# Shaping a minibinder against a 2'-5' RNA ligase family protein

The target is a 2'-5' RNA ligase family protein from Cytophagia, possibly one domain of a longer chain. The site of interest comprises a helix, a neighbouring strand and nearby loops.

Target sequence: MNPSHTSFSEKSKELLFVLTPPTPLQETVNHFKKDAENLVGYPYKSRYAKAHITLGYCITDQPLKLIWSIADKMQIHAPFHVHIKDCRPLLHGENRSICLDVANKSTVTDITDNLSELTETTDTPHLTIARNLPYEDFAKAWPYFQNIHYSNNFICDRITVLERAGNRWIPYEQIPLAG

Starting minibinder, 94 residues: KIKLSEIAEILANVTKKEPKLTLKKIYKELQKIFESIENDSDSDDSDSDDPKNSFKYWRIRFALRALEEAEKDDIDIDDVIYMVPRAIQYIMNR

Computed backbone of the complex, before any changes:
């Protein structure tokens, strides 16, 4: 009657589904993260996190079966452009994030809507520079980012699946887009 | 054409009898198919850009990963029985 409990507990995976910007944009975001660190005066928690746009999150004891199912849903989607434009704040109670905004939100939300039966999804696509800063630190950095006029775009041809390992997200799988 | 139900029945019967040896045999056969696809995609013709080949490649590689994890006892054998026949059917019947 006790199913193999070690199977359920030890096999559970915490998964994050993201779009991964190309290397040049990751390098640009790394420069913005350095600017934020200089302005707040310390290496904030997300300082060294790799740039990504979150699509969905879940915990599952059948990660490979879940990813197979998501791949079935994704095979109708062709590679698409993601347009990055300017910075915007995101609110977390009294705390704030500094993010690059996604200008063509509907293109990304078409993907997240297709994932919503299987994952928790976010409301608005964004690319975080500094996550969840105390307001006083946000206030030190935000005038700089508010005045940045930045534009970029890239073709996204896959979904990256990350797994939680301690305090880090590490690569788990890639799901191609090819409609 | 090979039906998914036929592949799944054969795999389940064989796996129940001698599962680890059977998984090694299936792994080797899928690996041969995977290498065949890689060789075709290295050709200079335009077929290398076909999205169907991209998904075919991915599904075989993902099935190989599931077999590797099942050999380590990291994944339930029932997940292998689910994914491997579907990968084979997808390749053979596309």
């Amino acid at each position: 009657m006790n199913p193999s409990h070690t199977s359920f507990s030890e096999k559970s995976k915490e998964l994050l589904f993201v779009l991964t910007p190309p290397t040049p944009l990751q390098e640009t975001v790394n420069h913005f993260k350095k600017d934020a660190e200089n302005l707040v005066g310390y290496p904030y928690k997300s300082r060294y996190a790799k740039a990504h746009i979150t699509l969905g999150y879940c915990i599952t004891d059948q990660p490979l079966k879940l990813i197979w199912s998501i791949a079935d849903k994704m095979q109708i989607h062709a590679p698409f452009h993601v347009h990055i434009k300017d910075c915007r704040p995101l609110l977390h109670g009294e705390n704030r994030s500094i993010c690059l905004d996604v200008a063509n939100k509907s293109t990304v939300t078409d993907i997240t809507d297709n994932l919503s039966e299987l994952t928790e999804t976010t409301d608005t696509p964004h690319l975080t520079i500094a996550r969840n800063l105390p307001y006083e630190d946000f206030a030190k950095a935000w005038p700089y980012f508010q005045n940045i006029h930045y534009s970029n775009n890239f073709i996204c041809d896959r979904i990256t699946v990350l797994e939680r390992a301690g305090n880090r997200w590490i690569p788990y799988e890639q799901i191609p887009l090819a409609g | 054409k090979i039906k998914l139900s036929e592949i799944a029945e054969i795999l389940a019967n064989v796996t129940k009898k001698e599962p680890k040896l059977t998984l090694k045999k299936i792994y080797k056969e899928l690996q041969k198919i995977f290498e065949s696809i890689e060789n075709d995609s290295d050709s200079d013709d335009s077929d290398s850009d076909d999205p169907k080949n991209s998904f075919k490649y991915w599904r075989i590689r993902f099935a190989l990963r599931a077999l590797e994890e099942a050999e380590k006892d990291d994944i339930d054998i029932d997940d292998v029985i689910y994914m491997v026949p579907r990968a084979i059917q997808y390749i053979m019947n596309r």

All structures here are predictions, and every change in binding is computed from them, not measured. Each mutant is made from the working design, the best so far, and compared with it. The first working design is the starting binder, which the model cannot place on the target with confidence.

## Helix 3 and its surroundings

The first mutant, F62Q, is a poorer predicted binder. It replaces an aromatic ring in the binder's third helix with a polar amide. Neither version docks reliably, so the value of a hydrophobic side chain here is only an inference.

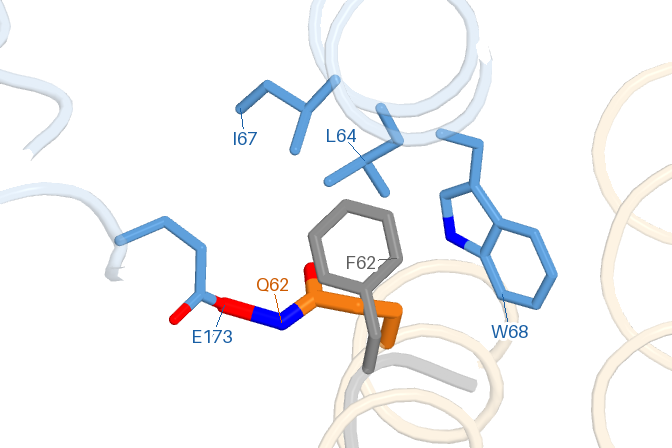
F62Q, with the old side chain in gray, the new one in orange and the target's Leu64, Ile67, Trp68 and Glu173 in blue. Here and below, any dashes link polar atoms that lie close in one sampled model; a bond that most other predictions lack is treated as absent in the text.

A66S and D76E together leave predicted binding about the same. Ser66, in helix 3, grazes the target's Leu64, while Glu76, in the following loop, finds no lasting partner. Both swaps are chemically modest, and neither is kept.

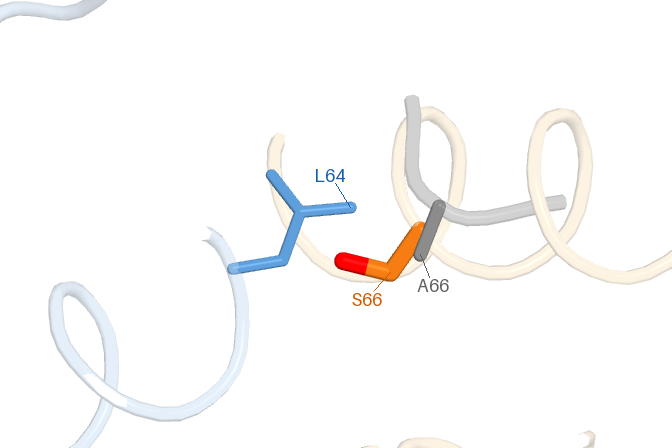
A66S beside the target's Leu64.

Combining F55I in helix 3 with Y90W in helix 4 gives a poorer predicted binder. One position loses its ring, and the other trades a phenol for a bulkier indole. The placement stays uncertain, and neither swap can be singled out.

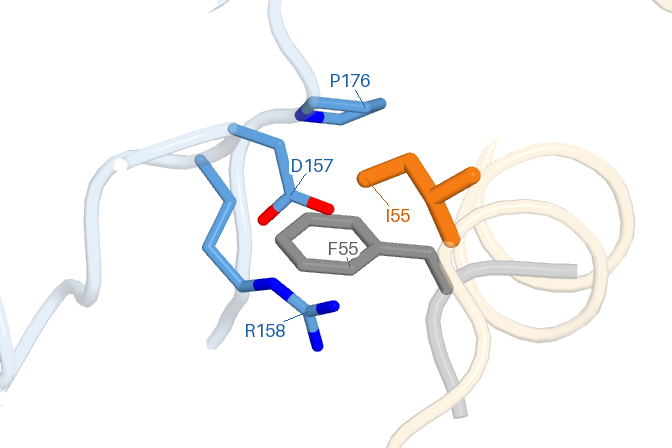
F55I with the target's Asp157, Arg158 and Pro176, the old binder overlaid on the new pose.

D73E also makes a poorer predicted binder. It lengthens a loop side chain by one methylene while keeping its charge. With no trustworthy pose, contacts cannot explain the loss.

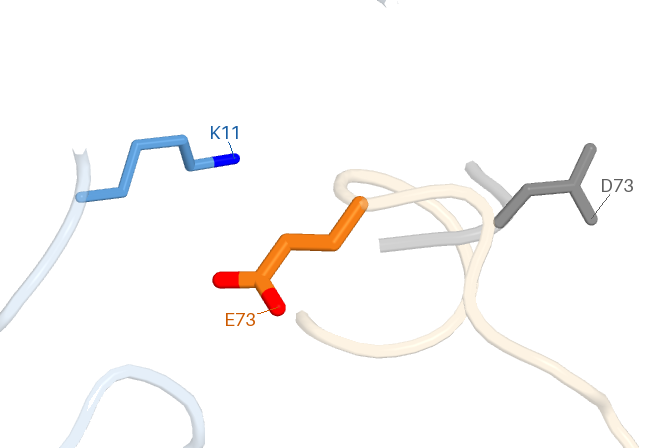
D73E with the target's Lys11, the old binder overlaid on the new pose.

The mutant carrying R59K and M83S is a poorer predicted binder. Helix 3 keeps its positive charge, while helix 4 exchanges a long hydrophobic side chain for a small polar one. The docking remains unresolved.

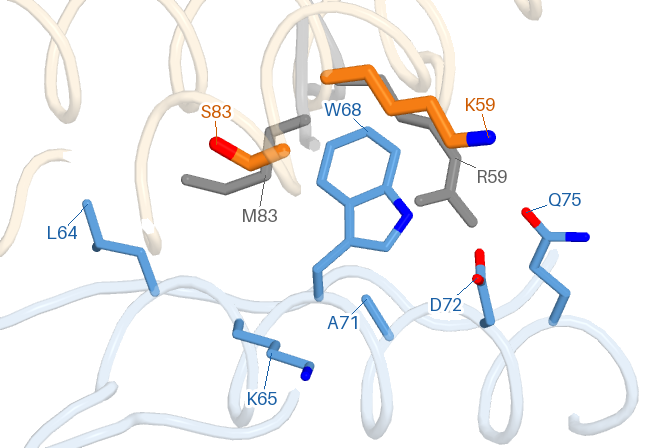
R59K and M83S with the target's Leu64, Lys65, Trp68 and Asp72.

R59K alone is an essentially equal predicted binder, again without a settled pose. Since lysine is tolerated, the previous loss probably comes from M83S, suggesting that binder position 83 prefers a hydrophobic residue.

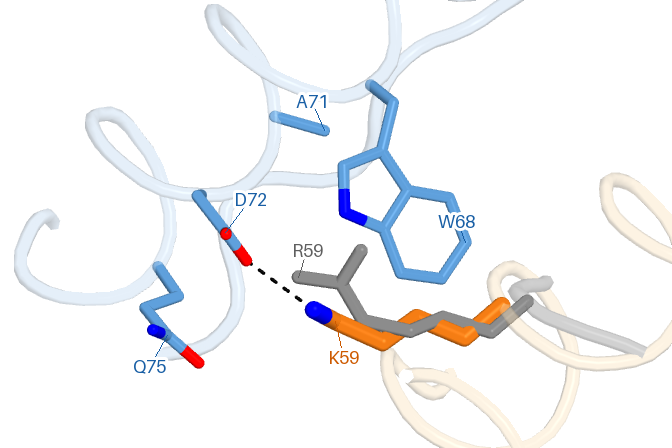
R59K with the target's Trp68, Ala71, Asp72 and Gln75.

With W58N, the binder is predicted to be poorer. Asparagine offers much less nonpolar surface than tryptophan and is a weaker helix former. Either could matter in helix 3, but no dependable pose distinguishes them. The starting sequence remains the working design.

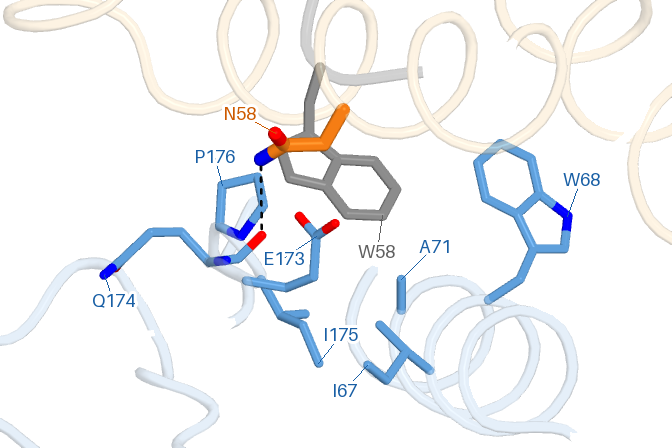
W58N with the target's Ile67, Trp68, Glu173 and Pro176.

## The helical bundle and the face around the target's Trp68

L23F yields a far better predicted binder and becomes the working design. The complex now has a credible pose, yet Phe23, in helix 2, makes no steady contact with the target. The larger ring may improve the binder's own packing and so position its other helices, although the contacts do not establish this.

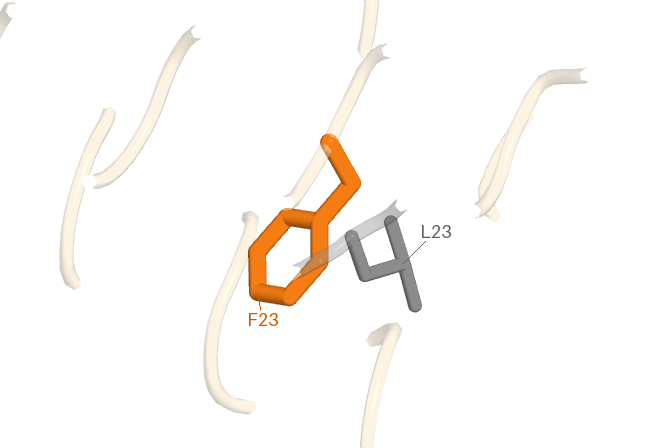
L23F, with no target residue near enough to draw.

Adding F55I and A87S produces a far poorer predicted binder. In the working design, Phe55 rests against the target's Gln75 and Ala178, and Ala87, in helix 4, just reaches the target's Trp68. The mutant loses its reliable pose. Removing the flat ring or putting a hydroxyl beside the indole could be responsible. F55I has now appeared in two losses, but never alone.

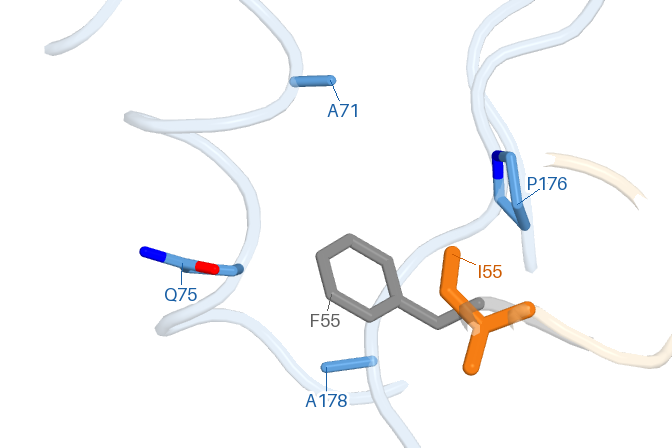
F55I with the target's Ala71, Gln75, Pro176 and Ala178, the mutant overlaid on the earlier pose.

The pair A8L and Y82W makes a better predicted binder, and both swaps are carried forward. Position 8, in helix 1, stays clear of the target. Position 82, in helix 4, lies against the target's Trp68 before and after, and tryptophan offers a broader surface for that contact. The binder's Met83 also gains the target's Leu64, while its Trp58 leaves the target's Ile175. Y82W is the more direct explanation, but Leu8 could help by stabilizing the fold.

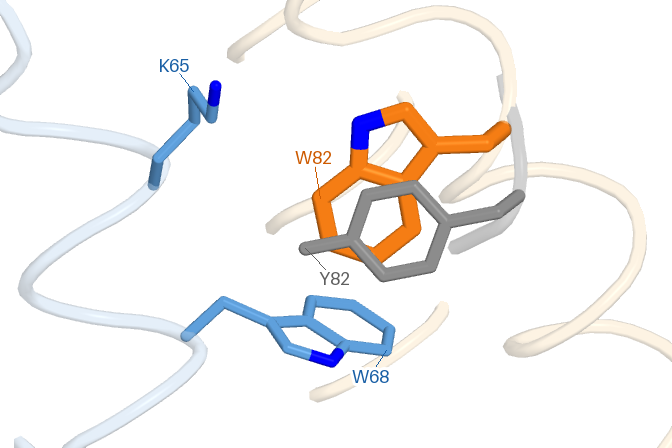
Y82W with the target's Lys65 and Trp68.

A66I is a far poorer predicted binder. Alanine only brushes the target's Leu64, whereas isoleucine presses on both Leu64 and Trp68, and the pose shifts. The binder's Phe55, Trp58 and Ala63 pick up contacts, but its Arg65 comes off the target's Tyr172 and its Met83 off Leu64. The branched side chain seems to act as a wedge where alanine, and earlier serine, can fit. New contacts need not mean a better interface.

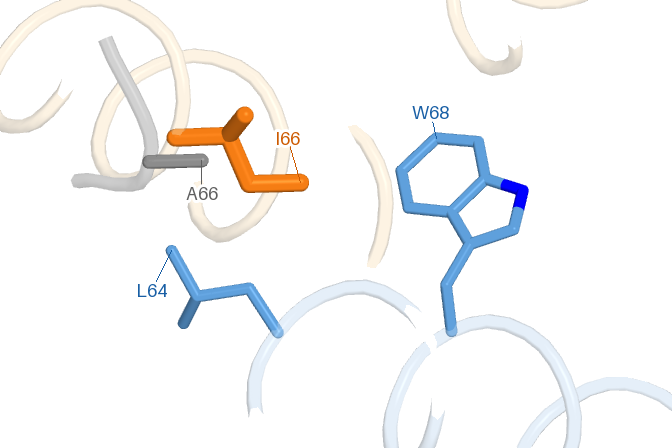
A66I with the target's Leu64 and Trp68.

Together, P85T and A87I in helix 4 give a far poorer predicted binder. Pro85 has no steady target contact and Ala87 only skims the target's Trp68, yet replacing them leaves no convincing pose. Isoleucine may crowd the indole, or removing proline may reshape the helix.

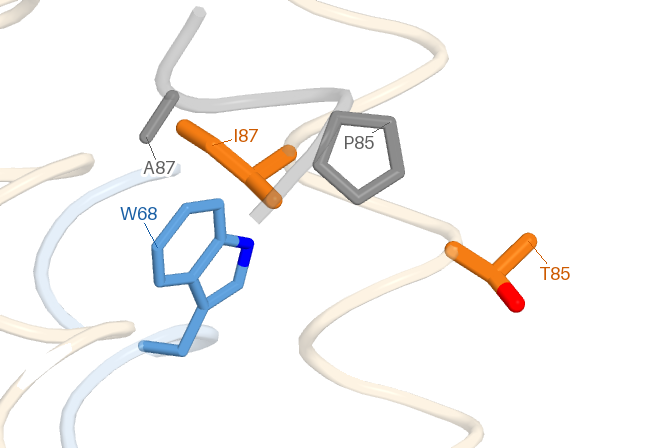
A87I and P85T with the target's Trp68.

The mutant with R59L and A87V is likewise a far poorer predicted binder. Leu59 keeps arginine's contact with the target's Trp68 but cannot form its salt bridge to the target's Asp72. Val87 bears more fully on Trp68 than alanine does. The binder's Arg65 gains the target's Leu64, but Met83 loses it, and the binder's Asp79 gives up a hydrogen bond to the target's Gln62. Every enlargement of Ala87 has accompanied a large loss, suggesting limited room, though each comes with a second swap.

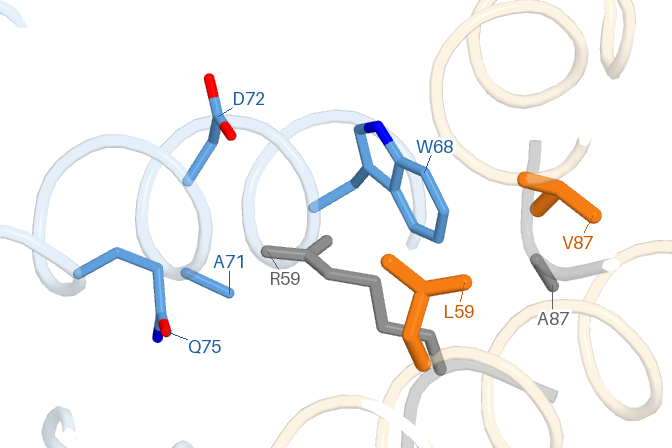
R59L and A87V with the target's Trp68, Ala71, Asp72 and Gln75.

## Helix 2 and the contacts of helices 3 and 4

D42K is neither a better nor a poorer predicted binder, and is not retained. This helix 2 position has no persistent target contact with either side chain, which fits its indifference to a charge reversal.

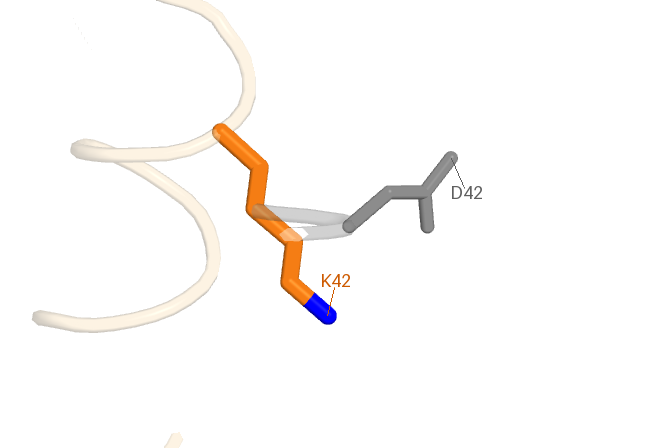
D42K with no target residue in drawing range, the old binder overlaid on the new pose.

A triple mutant, I37M, R59A and I75V, is a better predicted binder and takes over as the working design. Position 37, in helix 2, remains off the interface. Ala59 still meets the target's Trp68 but forfeits the salt bridge to Asp72, and Val75, in the loop, settles onto the target's Leu64, which isoleucine hardly reaches. As the pose shifts, the binder's Phe55 trades the target's Pro176 for Ala71, its Trp58 gains Trp68, and its Arg65 gains Glu173.

Smaller side chains may let the surfaces nest more closely, though the credit cannot be divided. The salt bridge appears dispensable, so its removal alone is an unlikely explanation for the R59L and A87V result.

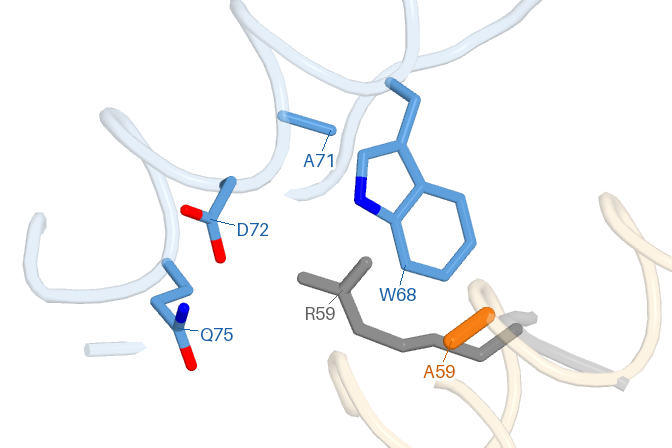
R59A with the target's Trp68, Ala71, Asp72 and Gln75.

M83V with R86K gives a better predicted binder, and both helix 4 swaps are kept. Val83 retains methionine's contacts with the target's Leu64 and Trp68, and Lys86 lies along Trp68 as arginine does. The pose moves again: the binder's Phe55 reaches Trp68, its Ala66 meets Leu64, and its Trp58 hydrogen bonds to the target's Glu173. In exchange, the binder's Glu69 and Val80 leave Leu64, and its Tyr90 loses a hydrogen bond to the target's Asp72. Unlike serine, valine keeps position 83 hydrophobic while shortening it, which may allow a closer fit, but Lys86 could contribute as well.

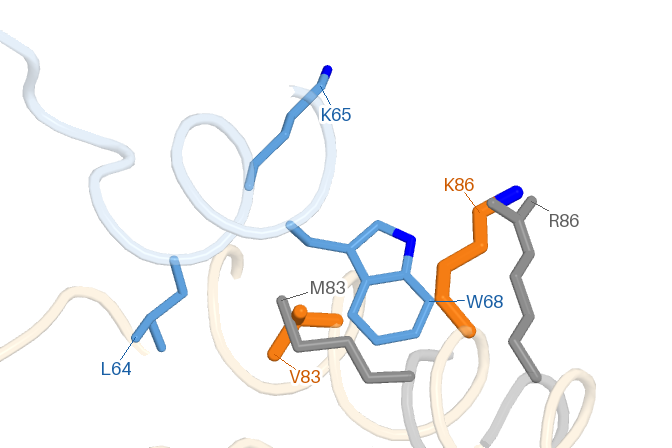
M83V and R86K with the target's Leu64, Lys65 and Trp68.

## The loop between helices 3 and 4

A70W and D73G make a comparable predicted binder and are not adopted. Position 70, in helix 3, does not engage the target even as tryptophan. The binder's Asp73 forms a backbone hydrogen bond with the target's Lys11, which glycine reduces to a glancing touch. The binder's Trp58 also loses its hydrogen bond to the target's Glu173, while Val83 and Tyr90 come off the target's Trp68 and Gln75, respectively. The contacts do not explain why these losses cost so little.

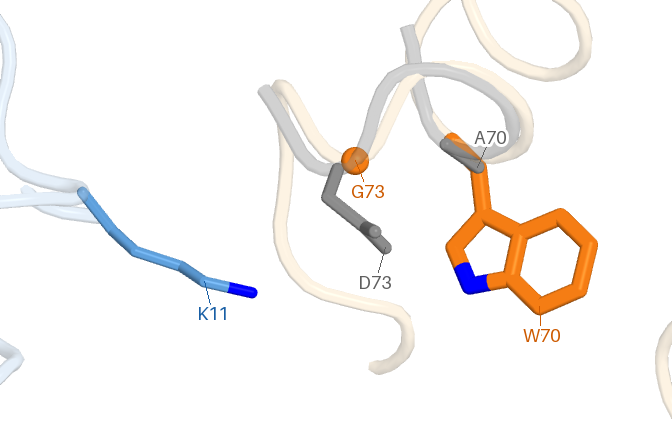
D73G and A70W with the target's Lys11.

K1S, D73G and D76S together also leave predicted binding about level, so the working design stands. The binder's first residue stays away from the target, and Gly73 again gives up the bond to Lys11. Asp76 rests on the target's Phe8, whereas Ser76 only brushes the target's Lys11 and Asp61. The binder's Glu69 loses a hydrogen bond to the target's Tyr172. These peripheral contacts seem to contribute little.

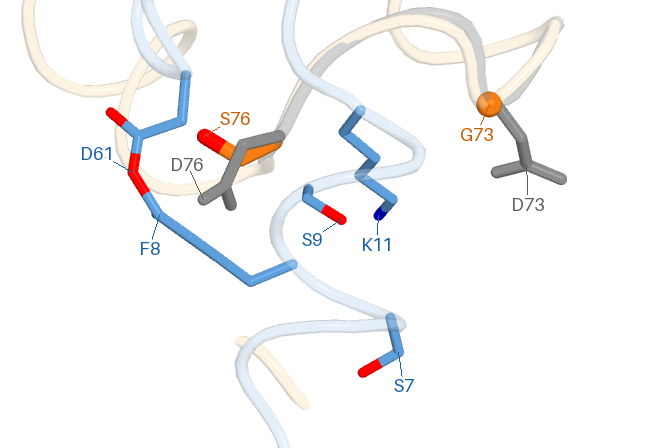
D76S and D73G with the target's Phe8, Lys11 and Asp61.

## The whole interface

The best design carries A8L, L23F, I37M, R59A, I75V, Y82W, M83V and R86K. It is a far better predicted binder than the start, with a confidently modelled interface.

Final sequence: KIKLSEILEILANVTKKEPKLTFKKIYKELQKIFESMENDSDSDDSDSDDPKNSFKYWAIRFALRALEEAEKDDVDIDDVIWVVPKAIQYIMNR

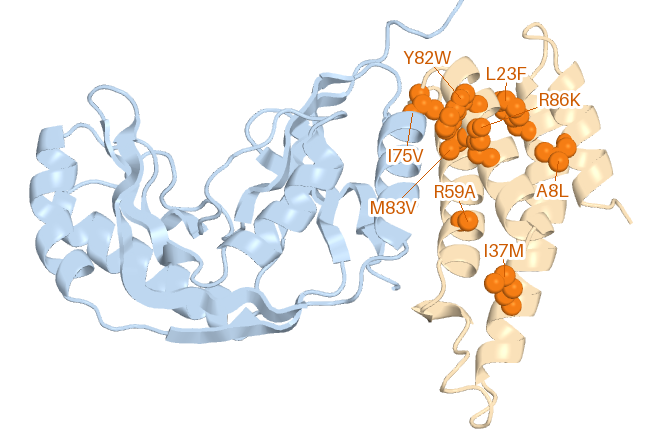
The final complex, with the target in pale blue, the binder in pale orange and side chains changed from the start as orange spheres.

## What this target wants

The predictions favor a binder that surrounds the target's Trp68 and covers its Leu64 with nonpolar surface. The binder's aromatic Phe55, Trp58, Phe62, Trp82 and Tyr90 all meet Trp68, as do Ala59, Ala87 and Lys86. Compact hydrophobic residues suit the approach to Leu64: Ala66, Val75 and Val83, the last of which also touches Trp68.

Polar contacts border this patch in the model. The binder's Arg61 and Arg65 form salt bridges with the target's Glu173, and Trp58 hydrogen bonds to it. The binder's Asp79 bonds to the backbone of the target's Leu64 and Lys65, and Tyr90 to the target's Gln75. Most of these bonds are not tested individually.

The predictions argue against bulk at binder position 66 and probably 87, against polar replacements at 58, 62 and probably 83, and tentatively against losing the ring at 55. They tolerate a charge reversal at 42 and some loop changes, though glutamate at 73 fares poorly in the starting design. They also favor phenylalanine at 23, where a single swap brings a large predicted gain without any steady contact with the target.